Designing a nanobody against a bacterial Crp-type helix-turn-helix protein

The target is a bacterial protein containing a Crp-type helix-turn-helix domain, and the sequence used may be just one domain of it.

Target sequence: MIQLIEQVTFQKLDQRLAAILLRRGPALHTTHQQLADELGSVREVISRLLNDFKEQGAVAVERGKIFVLKETILQQIAQTEGDFSH

The site spans strands and loops around target residues 25–29 and 60–70, flanked by helices. The binder is a 117-residue nanobody, numbered sequentially along its chain rather than by an antibody scheme.

Starting design: QVQLVESGGGLVQPGGSLRLSCAASRSLSSFDLTGWYRQAPGKERESVASHDSDGTIIYADSVKGRFTISRDNAKNTVYLQMNSLKPEDTAVYYCTTKRWSEPSASWGQGTQVTVSS

Computed backbone of the complex, before any changes:
């Protein structure tokens, strides 16, 4: 079931998270749990993705807030084509 | 529906200083976030400084120690003090404000800063 859903859509969870951050930037007042609920995921996965974005310099993560630092990085993540070679 | 007007840009030599201003058409206390972004020709758009209503301030690593965001509530104005300017700081600088209750921020039209000898 989960694998079939991923095969039908070309957007991974990181793409969808990046799109939310761009749409609601330049900063969001939200929790990792709230983002997980919106995306149909779990908090730990969202926290890991946000840390990856932070390591790329795209965001800063603070108490209940996410600051968008470099929009082009998030745009590139959100616009990844359907090539899922990993 | 807030109007934001940036000013204070210009041409300055490396090592110089500028103070950018952003006049808001509504009280600054009505916003949860104020901030500055910049975009140089052919480069990434990036945050410069953000200041929220609970006192959190975030600076881009490239400007820490050189730039200071501040505000004057009596004048409804956000400031960016820019010291020790470098050619890499050349960009259009945009002011932004946001309420957490709204999905979209408001943006000014920008002011040009050029650092060149």
């Amino acid at each position: 079931m989960i694998q079939l859903i991923e095969q039908v859509t070309f957007q991974k969870l990181d793409q969808r998270l990046a799109a939310i951050l761009l749409r609601r930037g330049p900063a969001l007042h939200t929790t990792h749990q709230q983002l997980a609920d919106e995306l149909g995921s779990v908090r730990e996965v969202i926290s890991r993705l946000l840390n990856d974005f932070k390591e790329q310099g795209a965001v800063a993560v603070e108490r209940g807030k996410i600051f968008v630092l470099k929009e082009t990085i998030l745009q590139q993540i959100a616009q990844t084509e359907g090539d899922f070679s990993h | 529906q807030v109007q934001l007007v940036e000013s204070g840009g210009g041409l300055v030599q490396p090592g110089g200083s500028l103070r950018l201003s952003c006049a808001a058409s509504r009280s600054l206390s009505s916003f949860d976030l104020t901030g500055w972004y910049r975009q140089a020709p052919g480069k990434e758009r990036e945050s410069v400084a953000s200041h929220d209503s609970d006192g959190t301030i975030i600076y881009a690593d490239s400007v820490k120690g050189r730039f200071t965001i501040s505000r004057d509530n009596a004048k409804n104005t956000v400031y960016l003090q820019m010291n020790s300017l470098k050619p890499e700081d050349t960009a259009v600088y945009y002011c932004t404000t946001k309420r957490w209750s709204e999905p979209s921020a408001s943006w000014g039209q920008g002011t040009q800063v050029t650092v060149s000898s």

Every structure and every effect on binding here is computed, not measured. Each candidate is built on the running best, initially the starting design, and compared with it. Substitutions are always in the binder, and when several come together, none can take sole credit or blame.

The first candidate carries T96M and P103D in CDR3. T96 grazes target P26, and P103 grazes target R23, R24 and G25. Is this variant worse at binding than the running best?

Result: Yes, it is predicted to be worse. M96 packs against P26, but D103 forms no salt bridge with the arginines. Binder L33 loses target A27 and binder T56 loses target F67, which may outweigh the gain.

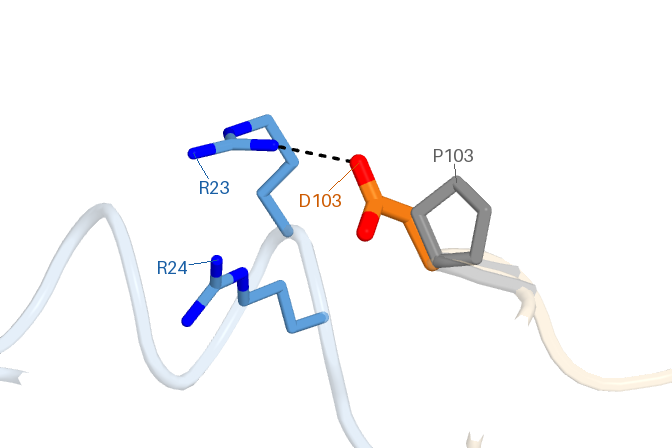
P103D near target R23 and R24, with the old side chain gray, the new one orange and target residues blue. In every panel, a dashed line is a polar contact in that particular model; the text follows the consensus of the predictions, so the two can differ.

Now take D52N, T56E and I58N in CDR2. D52 forms a salt bridge with target K65, T56 rests on target F67, and I58 contacts target E62 and F67. How does this variant bind compared with the running best?

Result: Far more weakly, the prediction says, with no reliable placement on the target. Removing a charge pair while putting polar groups against an aromatic ring is a plausible cause.

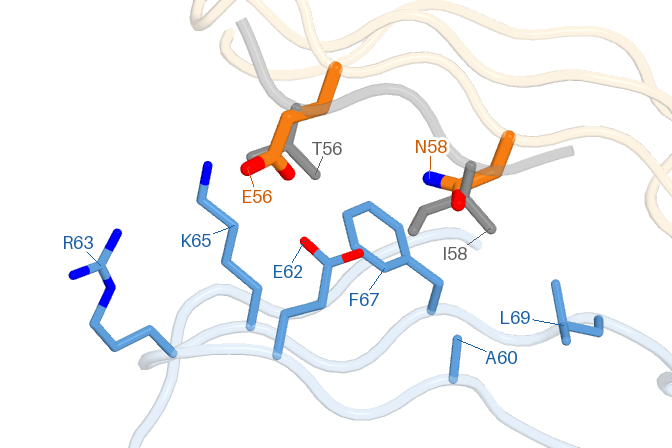
I58N and T56E near target E62, K65 and F67.

D52S again replaces the partner of target K65, while K98R changes a CDR3 lysine that hydrogen-bonds to the backbone of target R24 and A27. Do they disrupt association?

Result: Yes, predicted association is severely disrupted, and the complex cannot be modelled with confidence. Serine cannot form the salt bridge, and arginine's broad tip may fit poorly where lysine's sits.

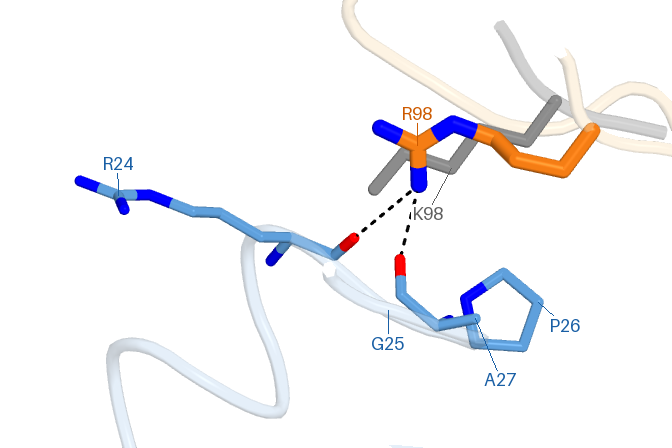
K98R beside target R24, G25, P26 and A27.

D52I and P103L put hydrophobic side chains in place of the acid paired with target K65 and the proline skimming target R23 to G25. What is the verdict?

Result: Unfavorable, with weaker predicted binding. I52 packs against K65 and F67, and L103 against R24. Binder L33 gains F67 as T56 loses it, and binder E44 approaches the like-charged target E71. The added packing apparently fails to repay the lost salt bridge.

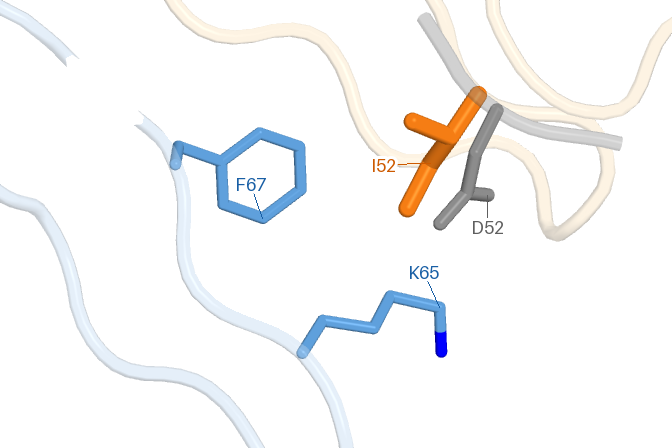
D52I beside target K65 and F67.

Consider D52W, I58N and K98E, at positions that contact target K65, target E62 and F67, and the target backbone at R24 and A27, respectively. Is this variant worse at binding?

Result: Yes, far worse by prediction, with no dependable bound arrangement. Glutamate cannot donate hydrogen bonds to backbone carbonyls as lysine does, and the other substitutions give up a charge pair and a hydrophobic side chain.

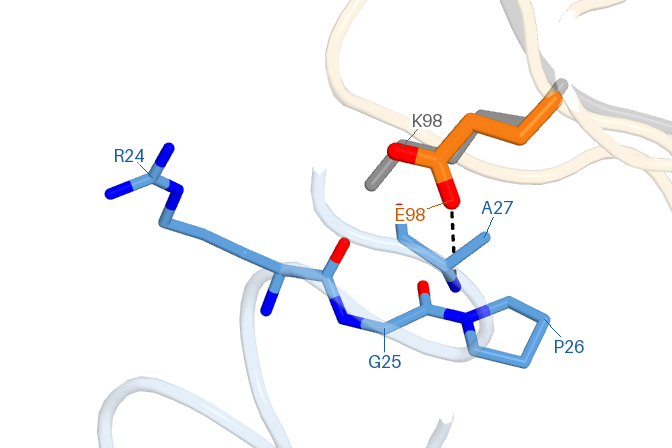
K98E beside target R24 through A27.

The next candidate has L33Y in CDR1, where leucine touches target A27, and T56I, where threonine touches target F67. How does its binding compare?

Result: It is predicted to bind more tightly and becomes the running best. Y33 spans target P26, A27 and F67, and I56 contacts E62 as well as F67, although binder S50 loses F67. A broad ring and a more hydrophobic neighbor probably cover this nonpolar patch better.

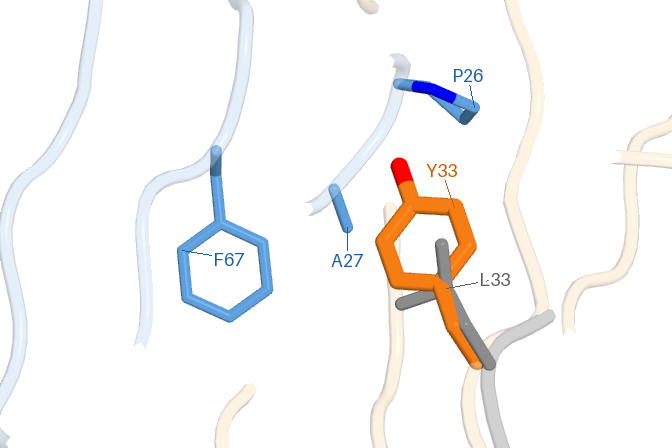
L33Y beside target P26, A27 and F67.

Now try Y33L, I58T and W100L. Y33 covers target P26, A27 and F67, I58 touches F67, and W100 in CDR3 lies across target A27, L28, H29 and K65. Is association disrupted?

Result: Yes, badly, according to the prediction, which finds no trustworthy placement. All three side chains shrink, probably leaving too little nonpolar surface to bury.

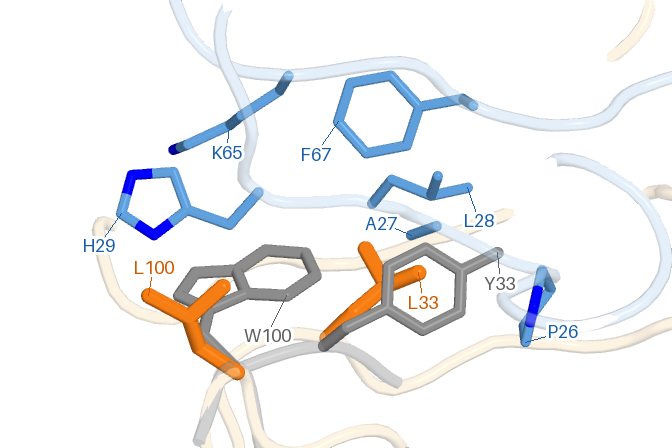
W100L and Y33L, laid onto the earlier design's pose, near target P26 through H29, K65 and F67.

D52Y swaps the acid paired with target K65 for a ring, and I58V shortens a side chain resting on target F67. What is the verdict?

Result: Strongly unfavorable, with much weaker predicted binding. Y52 packs against K65 and F67, and V58 still reaches F67, but binder I56 loses F67 and binder W100 loses K65. The ring may crowd its neighbors while forfeiting the salt bridge.

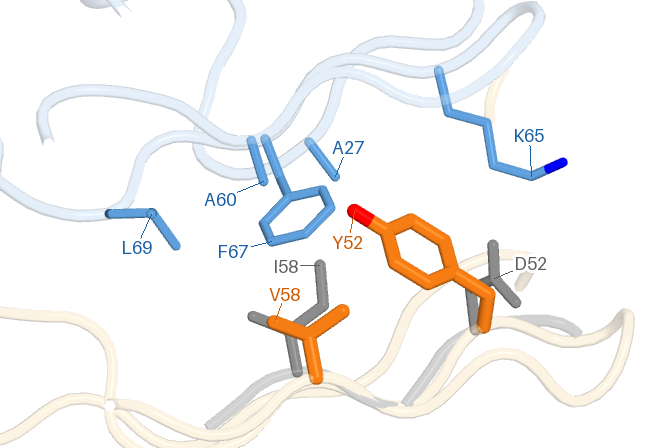
D52Y and I58V near target K65 and F67.

Take D52N with T96L and A105V. D52 pairs with target K65, while in CDR3 T96 brushes target P26 and A105 sits against it. Is this variant worse at binding?

Result: Yes, it is predicted to be much worse, and its position on the target is uncertain. The missing charge may matter, as may extra bulk around P26.

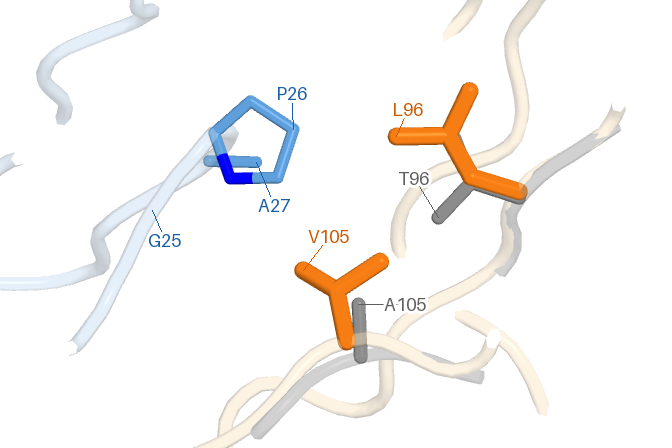
A105V and T96L near target G25, P26 and A27.

P103T replaces a proline lightly touching target R23 and R24, and A105G removes the methyl group beside target P26. How does this variant bind by comparison?

Result: More tightly, by prediction, so both substitutions carry forward. T103 remains a glancing contact, while G105 makes a backbone-to-backbone hydrogen bond with target G25. Glycine's small size and flexibility may let the loop settle closer.

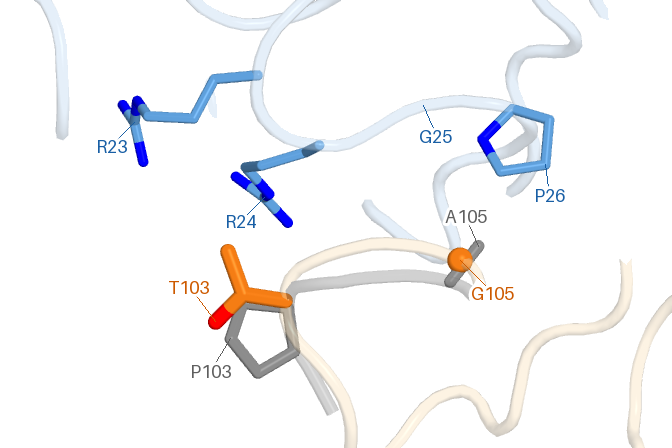
A105G and P103T beside target R23 through P26.

Y33S changes the ring covering target P26, A27 and F67, and S104P changes a CDR3 serine skimming target R23 to G25. Do they disrupt association?

Result: Yes, the predicted disruption is large, and no convincing complex emerges. Serine probably leaves the nonpolar patch uncovered, and proline may restrict the loop next to G105.

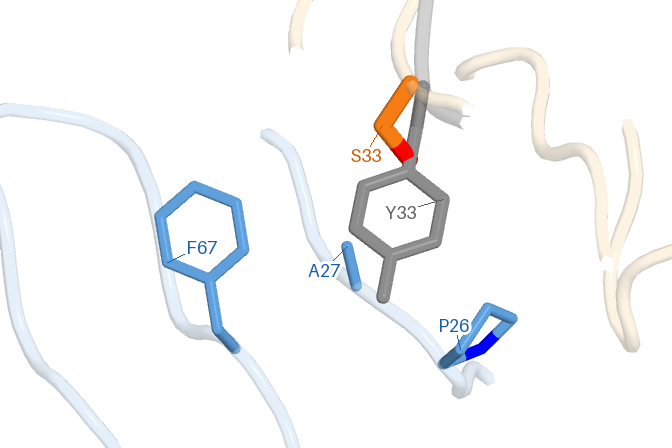
Y33S, laid onto the earlier design's pose, near target P26, A27 and F67.

Next come I56T, S101G and T103P. I56 contacts target E62 and F67, S101 in CDR3 has no consistent partner, and T103 grazes target R23 and R24. What is the verdict?

Result: Unfavorable, as predicted binding weakens. T56 only brushes K65 and F67, contacts at 101 and 103 are unchanged, and binder R45 loses a backbone hydrogen bond with target E71. Thinner packing on F67 is a likely contributor.

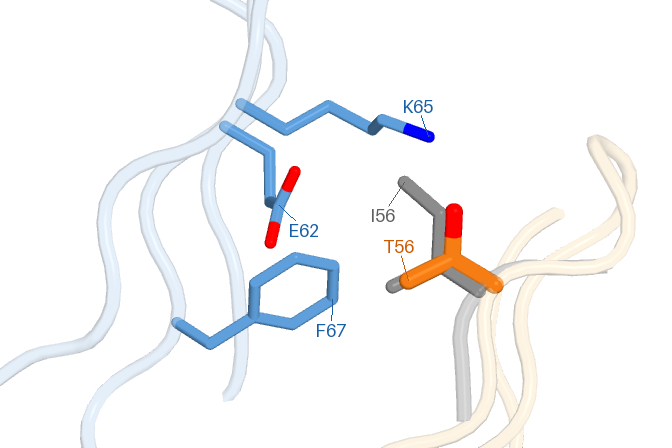
I56T near target E62, K65 and F67.

Y33I alters the residue over target P26, A27 and F67, and K98R alters the one bonded to the target backbone at R24 and A27. Is this variant worse at binding?

Result: Yes, far worse in the prediction. R98 keeps those bonds and touches P26, but I33 misses P26, binder W107 loses it too, and binder D52 loses a contact with F67. Packing around the proline appears to suffer.

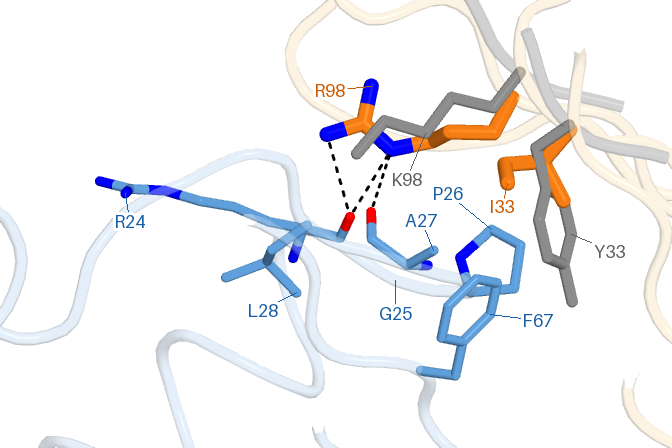
K98R and Y33I near target R24, P26, A27 and F67.

Now consider Y33F, E102S and T103E. Y33 covers target P26, A27 and F67, E102 in CDR3 has no steady partner, and T103 grazes target R23 and R24. How does binding compare?

Result: It is predicted to be tighter, making this the running best. F33 keeps the ring's contacts, S102 stays unengaged, and E103 forms a salt bridge with R23. Binder Y37 and E44 gain hydrogen bonds with target P26 and T72, respectively. Glutamate may reach an arginine that the shorter aspartate did not in the first candidate.

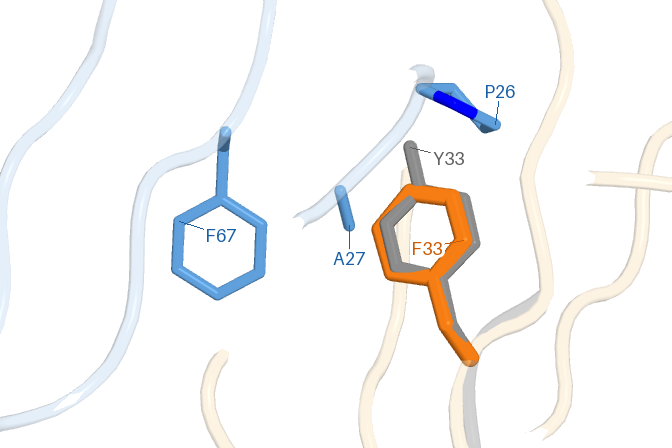
Y33F beside target P26, A27 and F67.

F33Y, I56Q and E103W change the ring over target P26, A27 and F67, the contact with target E62 and F67, and the partner of target R23. Is association disrupted?

Result: Yes, predicted association falls sharply. Y33 keeps its contacts and Q56 adds a hydrogen bond to E62, but W103 trades the salt bridge for packing on R24, and binder D52 loses F67. Tyrosine served well earlier, so suspicion falls mainly on the other two substitutions.

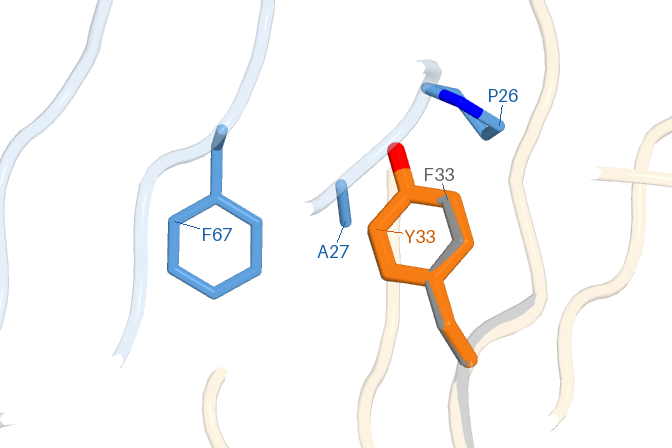
F33Y beside target P26, A27 and F67.

Take F33M, K98R and E103T. F33 covers target P26, A27 and F67, K98 bonds to the target backbone at R24 and A27, and E103 pairs with target R23. What is the verdict?

Result: Very unfavorable, with far weaker predicted binding. M33 misses A27, R98 bonds only to A27, and T103 merely brushes R24. Losses at all three positions probably add up.

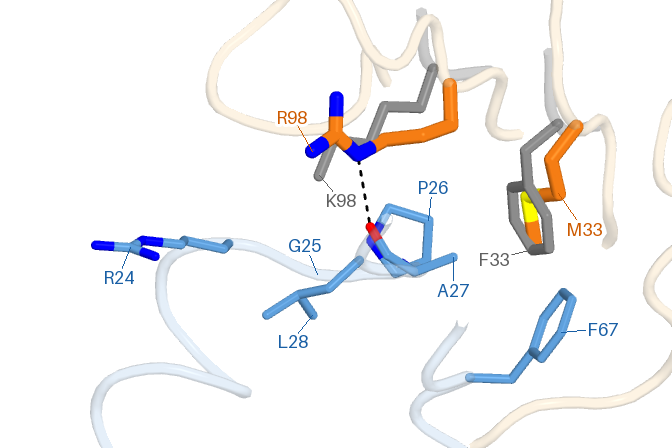
K98R and F33M near target R24, P26, A27 and F67.

The overall best is therefore the candidate that introduced Y33F, E102S and T103E. It differs from the start by L33F, T56I, E102S, P103E and A105G, has a confidently modelled interface, and is predicted to bind far better.

Final design: QVQLVESGGGLVQPGGSLRLSCAASRSLSSFDFTGWYRQAPGKERESVASHDSDGIIIYADSVKGRFTISRDNAKNTVYLQMNSLKPEDTAVYYCTTKRWSSESGSWGQGTQVTVSS

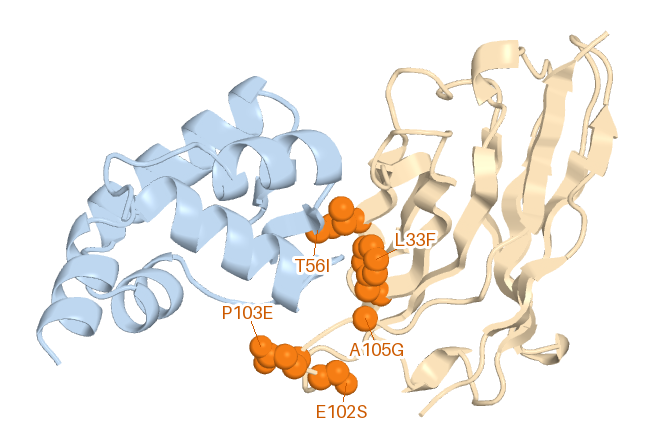
The final complex, with the target pale blue, the binder pale orange and side chains that differ from the start as orange spheres.

What does this target want? The predictions favor nonpolar cover for target P26, A27 and F67: an aromatic ring at binder 33 and isoleucines at 56 and 58, with W100 lying along the target strand from A27 to H29. Around that patch they favor acids, D52 and D54 for target K65 and E103 for target R23, and backbone hydrogen bonds from K98 and a small, flexible G105. Binder framework residues Y37, E44 to S47 and W107, never varied here, complete the interface at target P26 and from V68 to Q75, including a salt bridge from R45 to target E71.

The predictions argue against replacing D52 or K98, giving up the ring at 33, putting polar residues at 56 or 58, and trading a salt bridge for bulk. Because every candidate combines substitutions, these preferences are inferred from patterns across candidates.